Fitting a minibinder to a UPF0102 protein

How can a small helical protein fit a surface where greasy side chains lie among charged ones? Covering nonpolar groups is generally favorable, but taking water away from a charge is costly unless a partner replaces it. The target here, UPF0102 protein SAMN05421771_0962, presents such a mixture.

Target sequence: MIPWPVQEWGIRRLDALAARFGRPTGLPAHLETGLRGEREAFFYLRRVGDTVVARRWTSAKVRGDVDLIAWSGQTLCFVEVKARTARDPFTAESAVDRSKREQLRRLVNVYLKAFEEPARDRIEVRFDVLSVYLLPGGPEFERLEGAFGWYERSNRS

Starting binder sequence: MKKMTMEEVHERMKKRPGISDEDIKEGMEKGLKALKAYIAKYGSDQYPSQAALNDDLMTAATLSIALKNPEYAYELRDILFDYILTNR

This is the structural model for those sequences.
């Protein structure tokens, strides 16, 4: 067995090299934080056993993107990543507002059209929020599975 | 989702001014050496497919290229990450 994931180590080594010697990306700090959070989320999802199949997925038909798409067993999860540099007691449990929920539902409907029936009808879909805390001692994660559903009335899938 | 080949990765890297065909060739050679050393130490039983080996090869190669081109380390990381995502 490989003692630890080489790809995760390599990505972190590249981050460290870039922080010391890299050109500034030109991006505002909050966008850099978000991008790092997405990379940490990717490796977290793989570590807990998910199969990540897309990052920053977009479609010409709908504005916006889906941060990560992953299979958790037979469930297709659409994951919104929230990156933070501190654990704020006033956290984003209100993490996905109505406008973003509607946008994500539209994006997911488009994504599912890539599957042919009847498989498309059998796919269990879940919307997750993954909070990533980029702390000095290393990243910490909180995953809210099924943070919202297809319908506002039920707030469950 | 877009698939990336090693050739596509190399072409993206070369769009960075100062990264040449020679840099990429040298990086791949050093990456292969590092992978062989890793396998000699830990065995190859943990690699279920060529795609898994290719991920580690590209990781080691990208690190070697970034060490010689540290100003592009962020961009090289992103290119590597996209490759890992698509090389299943």
């Amino acid at each position: 067995m490989i003692p630890w994931p080489v790809q995760e180590w390599g990505i972190r080594r590249l981050d460290a090299l870039a922080a010391r010697f890299g050109r500034p990306t030109g991006l505002p700090a909050h966008l850099e934080t978000g991008l790092r959070g997405e990379r940490e989320a990717f490796f977290y999802l793989r570590r807990v056993g998910d199969t990540v199949v897309a990052r920053r997925w977009t479609s010409a038909k709908v504005r916006g993107d889906v941060d990560l798409i992953a299979w958790s067993g037979q469930t297709l999860c659409f994951v919104e990543v929230k990156a933070r540099t501190a654990r704020d007691p006033f956290t984003a449990e209100s993490a996905v507002d109505r406008s973003k929920r509607e946008q994500l539902r539209r994006l997911v409907n488009v994504y599912l059209k890539a599957f042919e029936e009847p498989a498309r009808d059998r796919i269990e879909v879940r919307f997750d929020v993954l909070s990533v805390y980029l702390l000095p001692g290393g990243p910490e994660f909180e995953r809210l599975e099924g943070a919202f559903g297809w319908y506002e009335r039920s707030n469950r899938s | 989702m877009k698939k990336m080949t090693m050739e596509e990765v190399h072409e993206r890297m070369k769009k960075r001014p100062g990264i040449s065909d020679e840099d990429i060739k040298e990086g791949m050679e050093k990456g292969l050496k590092a992978l062989k050393a890793y396998i000699a130490k830990y065995g190859s039983d943990q690699y279920p497919s060529q795609a898994a080996l290719n991920d580690d090869l590209m990781t080691a190669a990208t690190l070697s290229i970034a060490l010689k081109n540290p100003e592009y380390a962020y961009e090289l990381r992103d290119i590597l990450f996209d490759y890992i995502l698509t090389n299943r």

All structures and binding effects described here are computed, and none is measured. Each mutant carries substitutions in the binder and is compared with the reference, the best design up to that point.

Problem: What does Q46V+L63D+Y74W do to the starting design?

Solution: Predicted binding is far weaker. In the reference, loop residue Q46 grazes target M1 and I2, L63 in helix 3 lies against target W9, R13 and L14, and Y74 in helix 4 meets target A18 and T25. The mutant cannot be placed reliably. Burying a charge at position 63 is a plausible cause, but the substitutions are not tested separately.

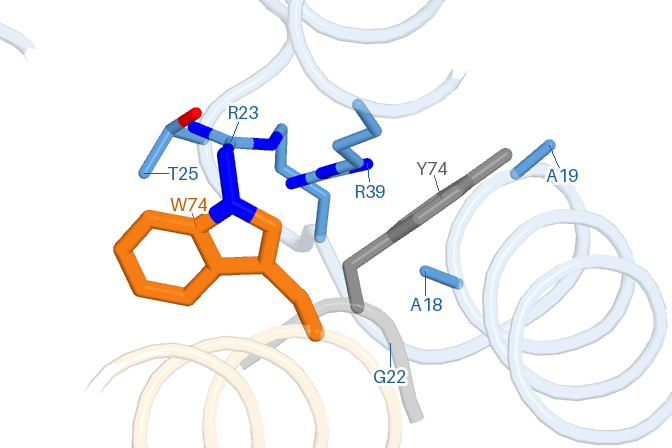
Y74W, with the old side chain gray, the new one orange, and target residues including A18, R23 and T25 blue. Only one of the repeated predictions is pictured each time, with dashes for its possible hydrogen bonds; some don't hold up in repeat predictions, and the text doesn't count them.

Problem: How does A60F, in helix 3, fare?

Solution: It is expected to help, and becomes the reference. Alanine has no lasting contact, whereas phenylalanine reaches target V6 and W9, probably covering nonpolar surface that was left open. Binder Y74 also picks up target R23.

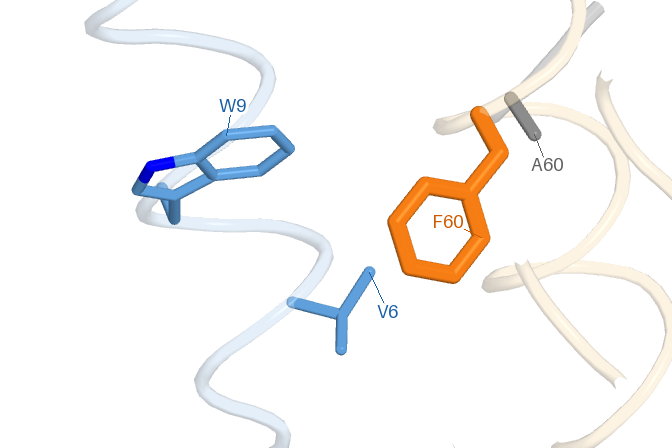
A60F beside target V6 and W9.

Problem: What follows from D56L, in the same helix?

Solution: Predicted binding is about the same, so the reference stays. Leucine still touches target V6 but gives up the hydrogen bond to target Q7. New packing elsewhere, including binder I84 against target F43, may offset that loss.

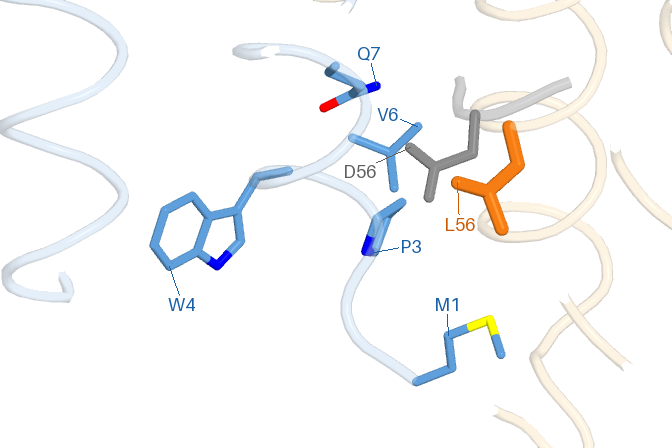
D56L with target W4, V6 and Q7.

Problem: Does P48K+L85F help or hurt?

Solution: The calculation favors the pair, and both are carried forward. Loop position 48 loses a faint touch on target W4. In helix 4, F85 keeps leucine's contacts with target F42 and R55 and adds the strand residues V52 and A54. The ring's wider reach may explain the gain, though neither substitution is isolated.

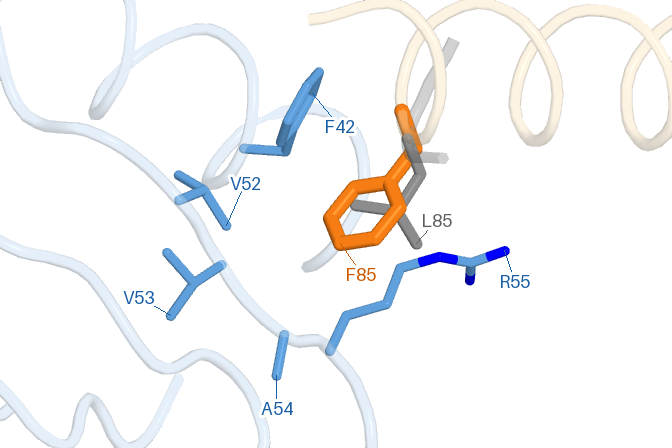
L85F with target F42, V52, A54 and R55.

Problem: What is the effect of I84R, in helix 4?

Solution: It is expected to hurt badly. Isoleucine rests on target Q7, F42 and F43. Arginine loses both aromatic partners and brings its positive charge near target R46, suggesting repulsion on top of lost packing. Binder D55 and D56 also lose their links to target Q7.

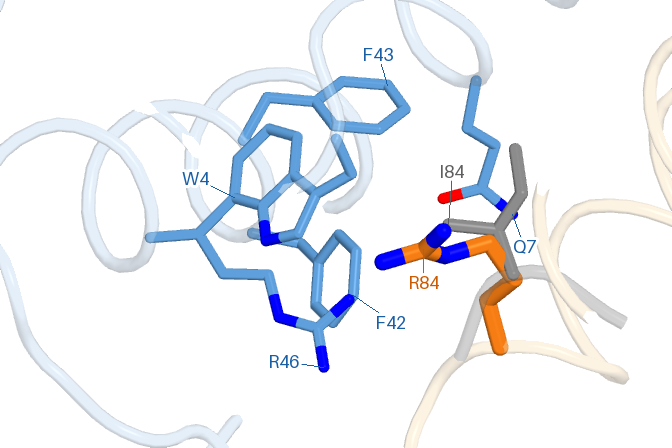
I84R with target Q7, F42, F43 and R46.

Problem: How does A52S+D78G compare with the reference?

Solution: It is inferior by the score, and the contacts do not explain why. Position 52 in helix 3 only brushes target Q7 either way, and position 78 loses a marginal contact with target R39. Glycine may destabilize helix 4.

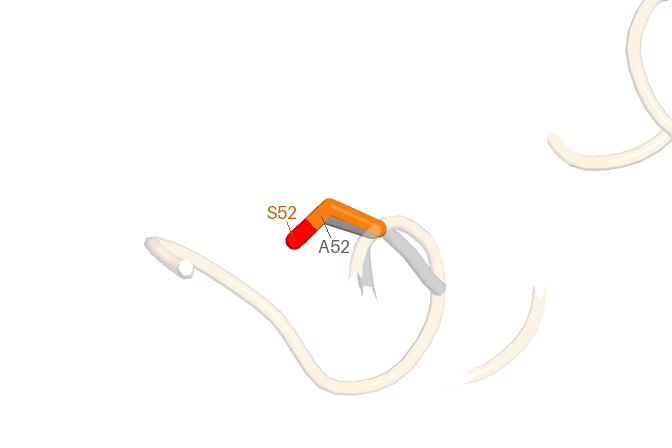
A52S, with no target residue near enough to draw.

Problem: What happens with E71Q+F81V?

Solution: The calculation strongly disfavors it. Loop position 71 loses its backbone hydrogen bond to target R23. In helix 4, F81 spans target I11, R39, F42, F43 and R55, while the smaller valine reaches only I11 and R39. Either loss could contribute.

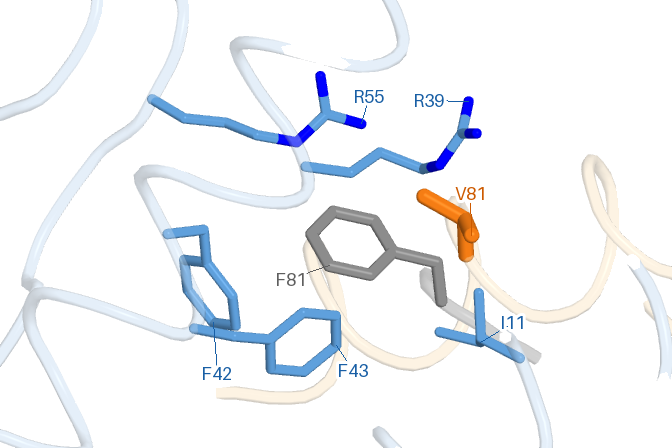
F81V with target I11, R39, F42, F43 and R55.

Problem: Where does D55A+F85E rank?

Solution: It is level with the reference by the score and is not kept. Position 55 in helix 3 still touches target Q7. E85 retains target F42 and R55 but loses V52 and A54. Attraction to that arginine, or a benefit from A55, might compensate.

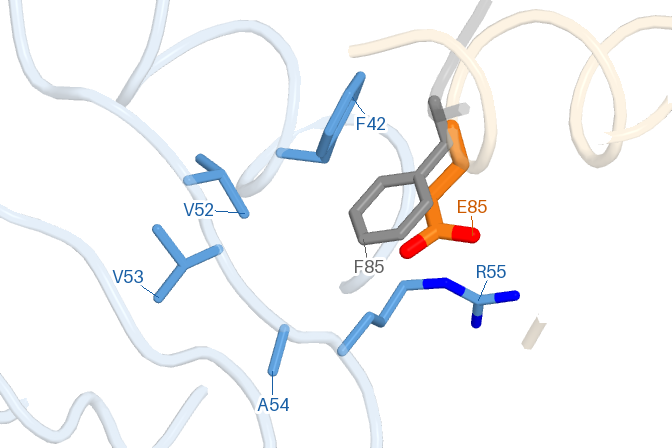
F85E with target F42, V52, A54 and R55.

Problem: And D55E+I84A?

Solution: Predicted binding is weaker. E55 still meets target Q7. A84 keeps target F43 and makes a backbone hydrogen bond to target R46, but no longer reaches Q7 or F42. Binder D56 also loses its hydrogen bond to target Q7. Alanine may be too small to fill this space.

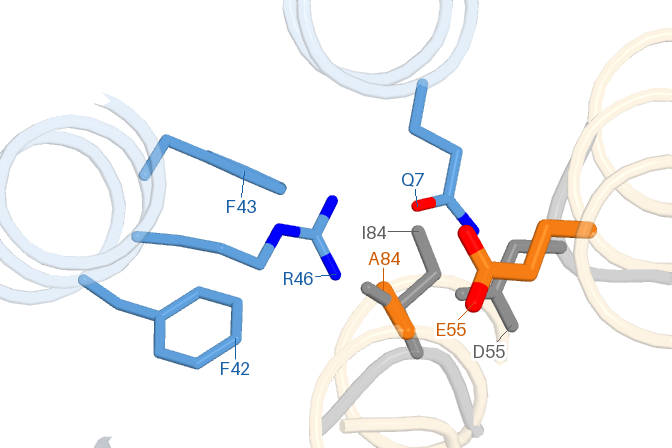
D55E+I84A with target Q7, F42, F43 and R46.

Problem: What does L63V do in helix 3?

Solution: The calculation is essentially indifferent, and leucine stays. Valine preserves the contacts with target W9, R13 and L14 and adds G10, so a smaller nonpolar side chain appears adequate here.

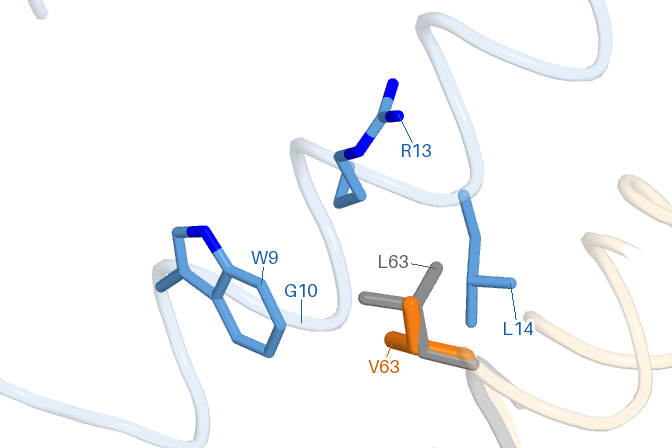
L63V with target W9, G10, R13 and L14.

Problem: How does L67G+F81L fare?

Solution: This mutant is far inferior by the score. Glycine nearly abandons target L17 and may loosen helix 3. L81 holds target I11, R39 and F43 but loses F42 and R55, suggesting that leucine cannot cover the same surface as a ring. Their shares of the damage are unknown.

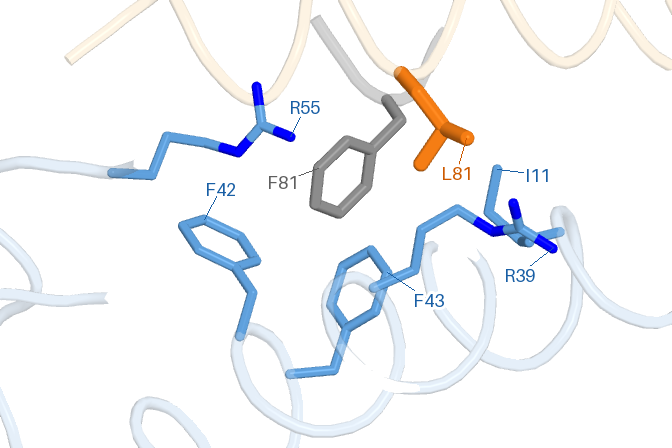
F81L with target I11, R39, F42, F43 and R55.

Problem: What comes of Y72A, in the loop before helix 4?

Solution: Predicted binding hardly changes, and the reference stands. Tyrosine's contact with target R23 disappears, so it probably contributes little.

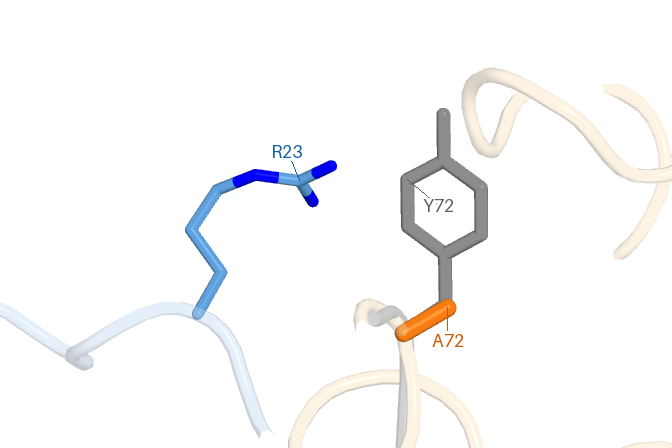
Y72A beside target R23.

Problem: What about R77F+F85A, both in helix 4?

Solution: The pair is expected to hurt greatly. F77 still lies against target I11, L14 and R39, but the salt bridge to target D15 is gone, perhaps leaving that charge covered without a partner. A85 loses target V52 and A54. Those same contacts vanish without net cost in D55A+F85E, which points toward position 77 without proving it responsible.

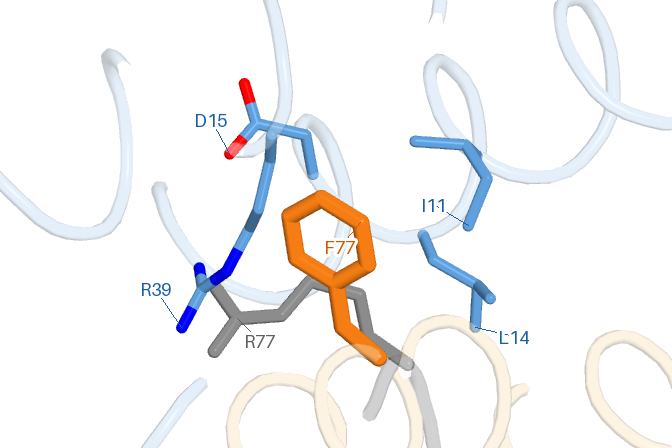
R77F with target I11, L14, D15 and R39.

Problem: How does D55A+F60W+R88Q compare?

Solution: Predicted binding is stronger, and this mutant becomes the reference. A55 still touches target Q7. W60 keeps target V6 and W9, and its larger ring adds W4. At the binder's end, R88 only skims target F42, R46 and V52, whereas Q88 settles on F42 and hydrogen-bonds to the V52 backbone, also removing a positive charge near R46. Binder Y42 gains a hydrogen bond to target W4. No single substitution can take the credit.

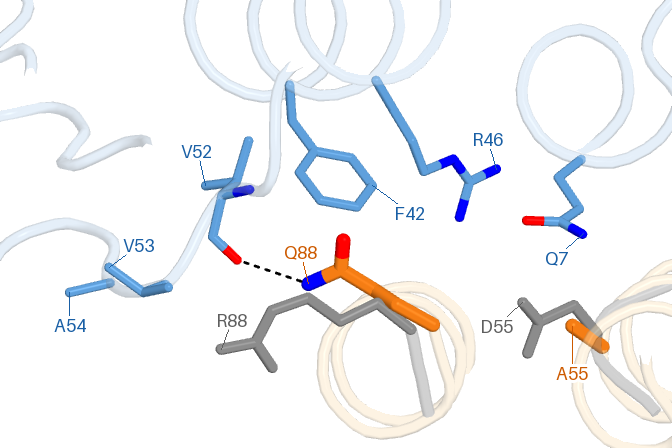
D55A+R88Q with target Q7, F42, R46 and V52.

Problem: What results from Y38L+T59M+F81Q?

Solution: The calculation disfavors it. In helix 2, L38 touches target I2 and W4 but loses P3, V6 and tyrosine's hydrogen bond to the W4 backbone. In helix 3, M59 extends from target V6 to W9 and G10. Q81 loses target F42, F43 and R55. The losses apparently outweigh the added packing.

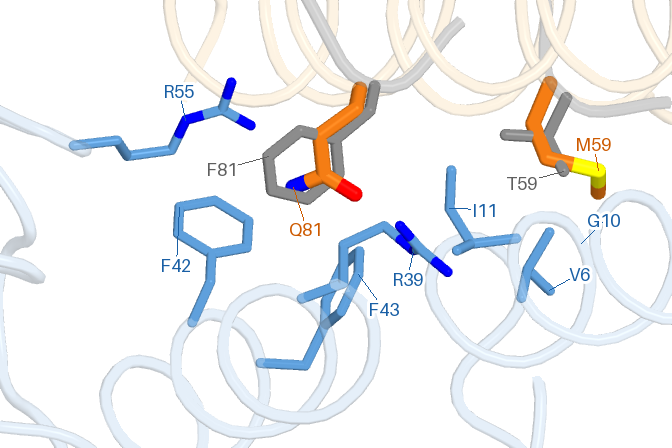
T59M+F81Q with target V6, G10, F42, F43 and R55.

Problem: What does L67M do in helix 3?

Solution: It is expected to make little difference and is not kept. Methionine, similarly nonpolar, covers target L17 as leucine does.

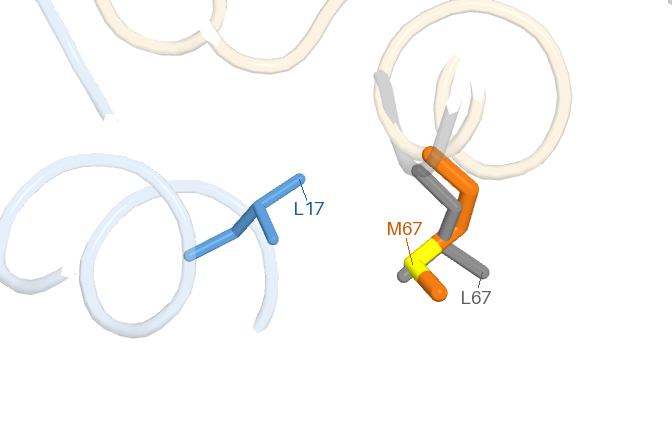
L67M beside target L17.

The best design overall is the D55A+F60W+R88Q mutant, which differs from the start by P48K+D55A+A60W+L85F+R88Q. It is far superior to the start by the score, and its interface is predicted with confidence.

Final binder sequence: MKKMTMEEVHERMKKRPGISDEDIKEGMEKGLKALKAYIAKYGSDQYKSQAALNADLMTWATLSIALKNPEYAYELRDILFDYIFTNQ

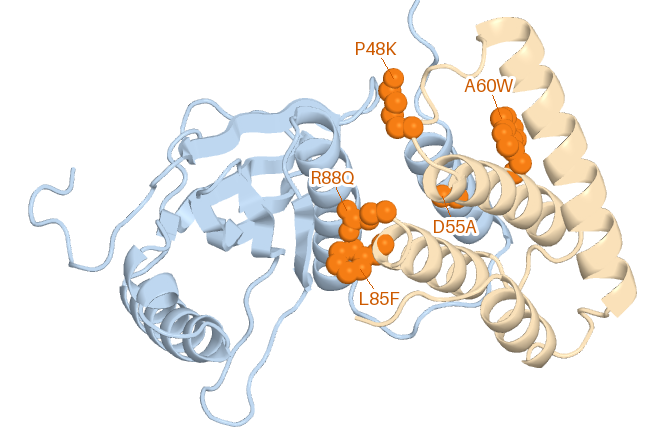
The final complex, with the target pale blue, the binder pale orange, and side chains that differ from the start as orange spheres.

What, then, does this target want? Along binder helix 3, the predictions favor an aromatic residue at 60 against target V6 and W9, and moderate nonpolar side chains at 63 and 67. Along helix 4, they favor R77 paired with target D15, and F81 and I84 over target F42 and F43. The best design also reaches the target's strand through F85 and Q88, although the evidence for binder positions 77, 81, 85 and 88 comes only from combined substitutions.

Binder positions 56 and 72 appear more forgiving. The predictions argue against arginine at 84 and, less directly, against aspartate at 63, glycine within the helices, a smaller residue at 81 or 84, and giving up the salt bridge at 77.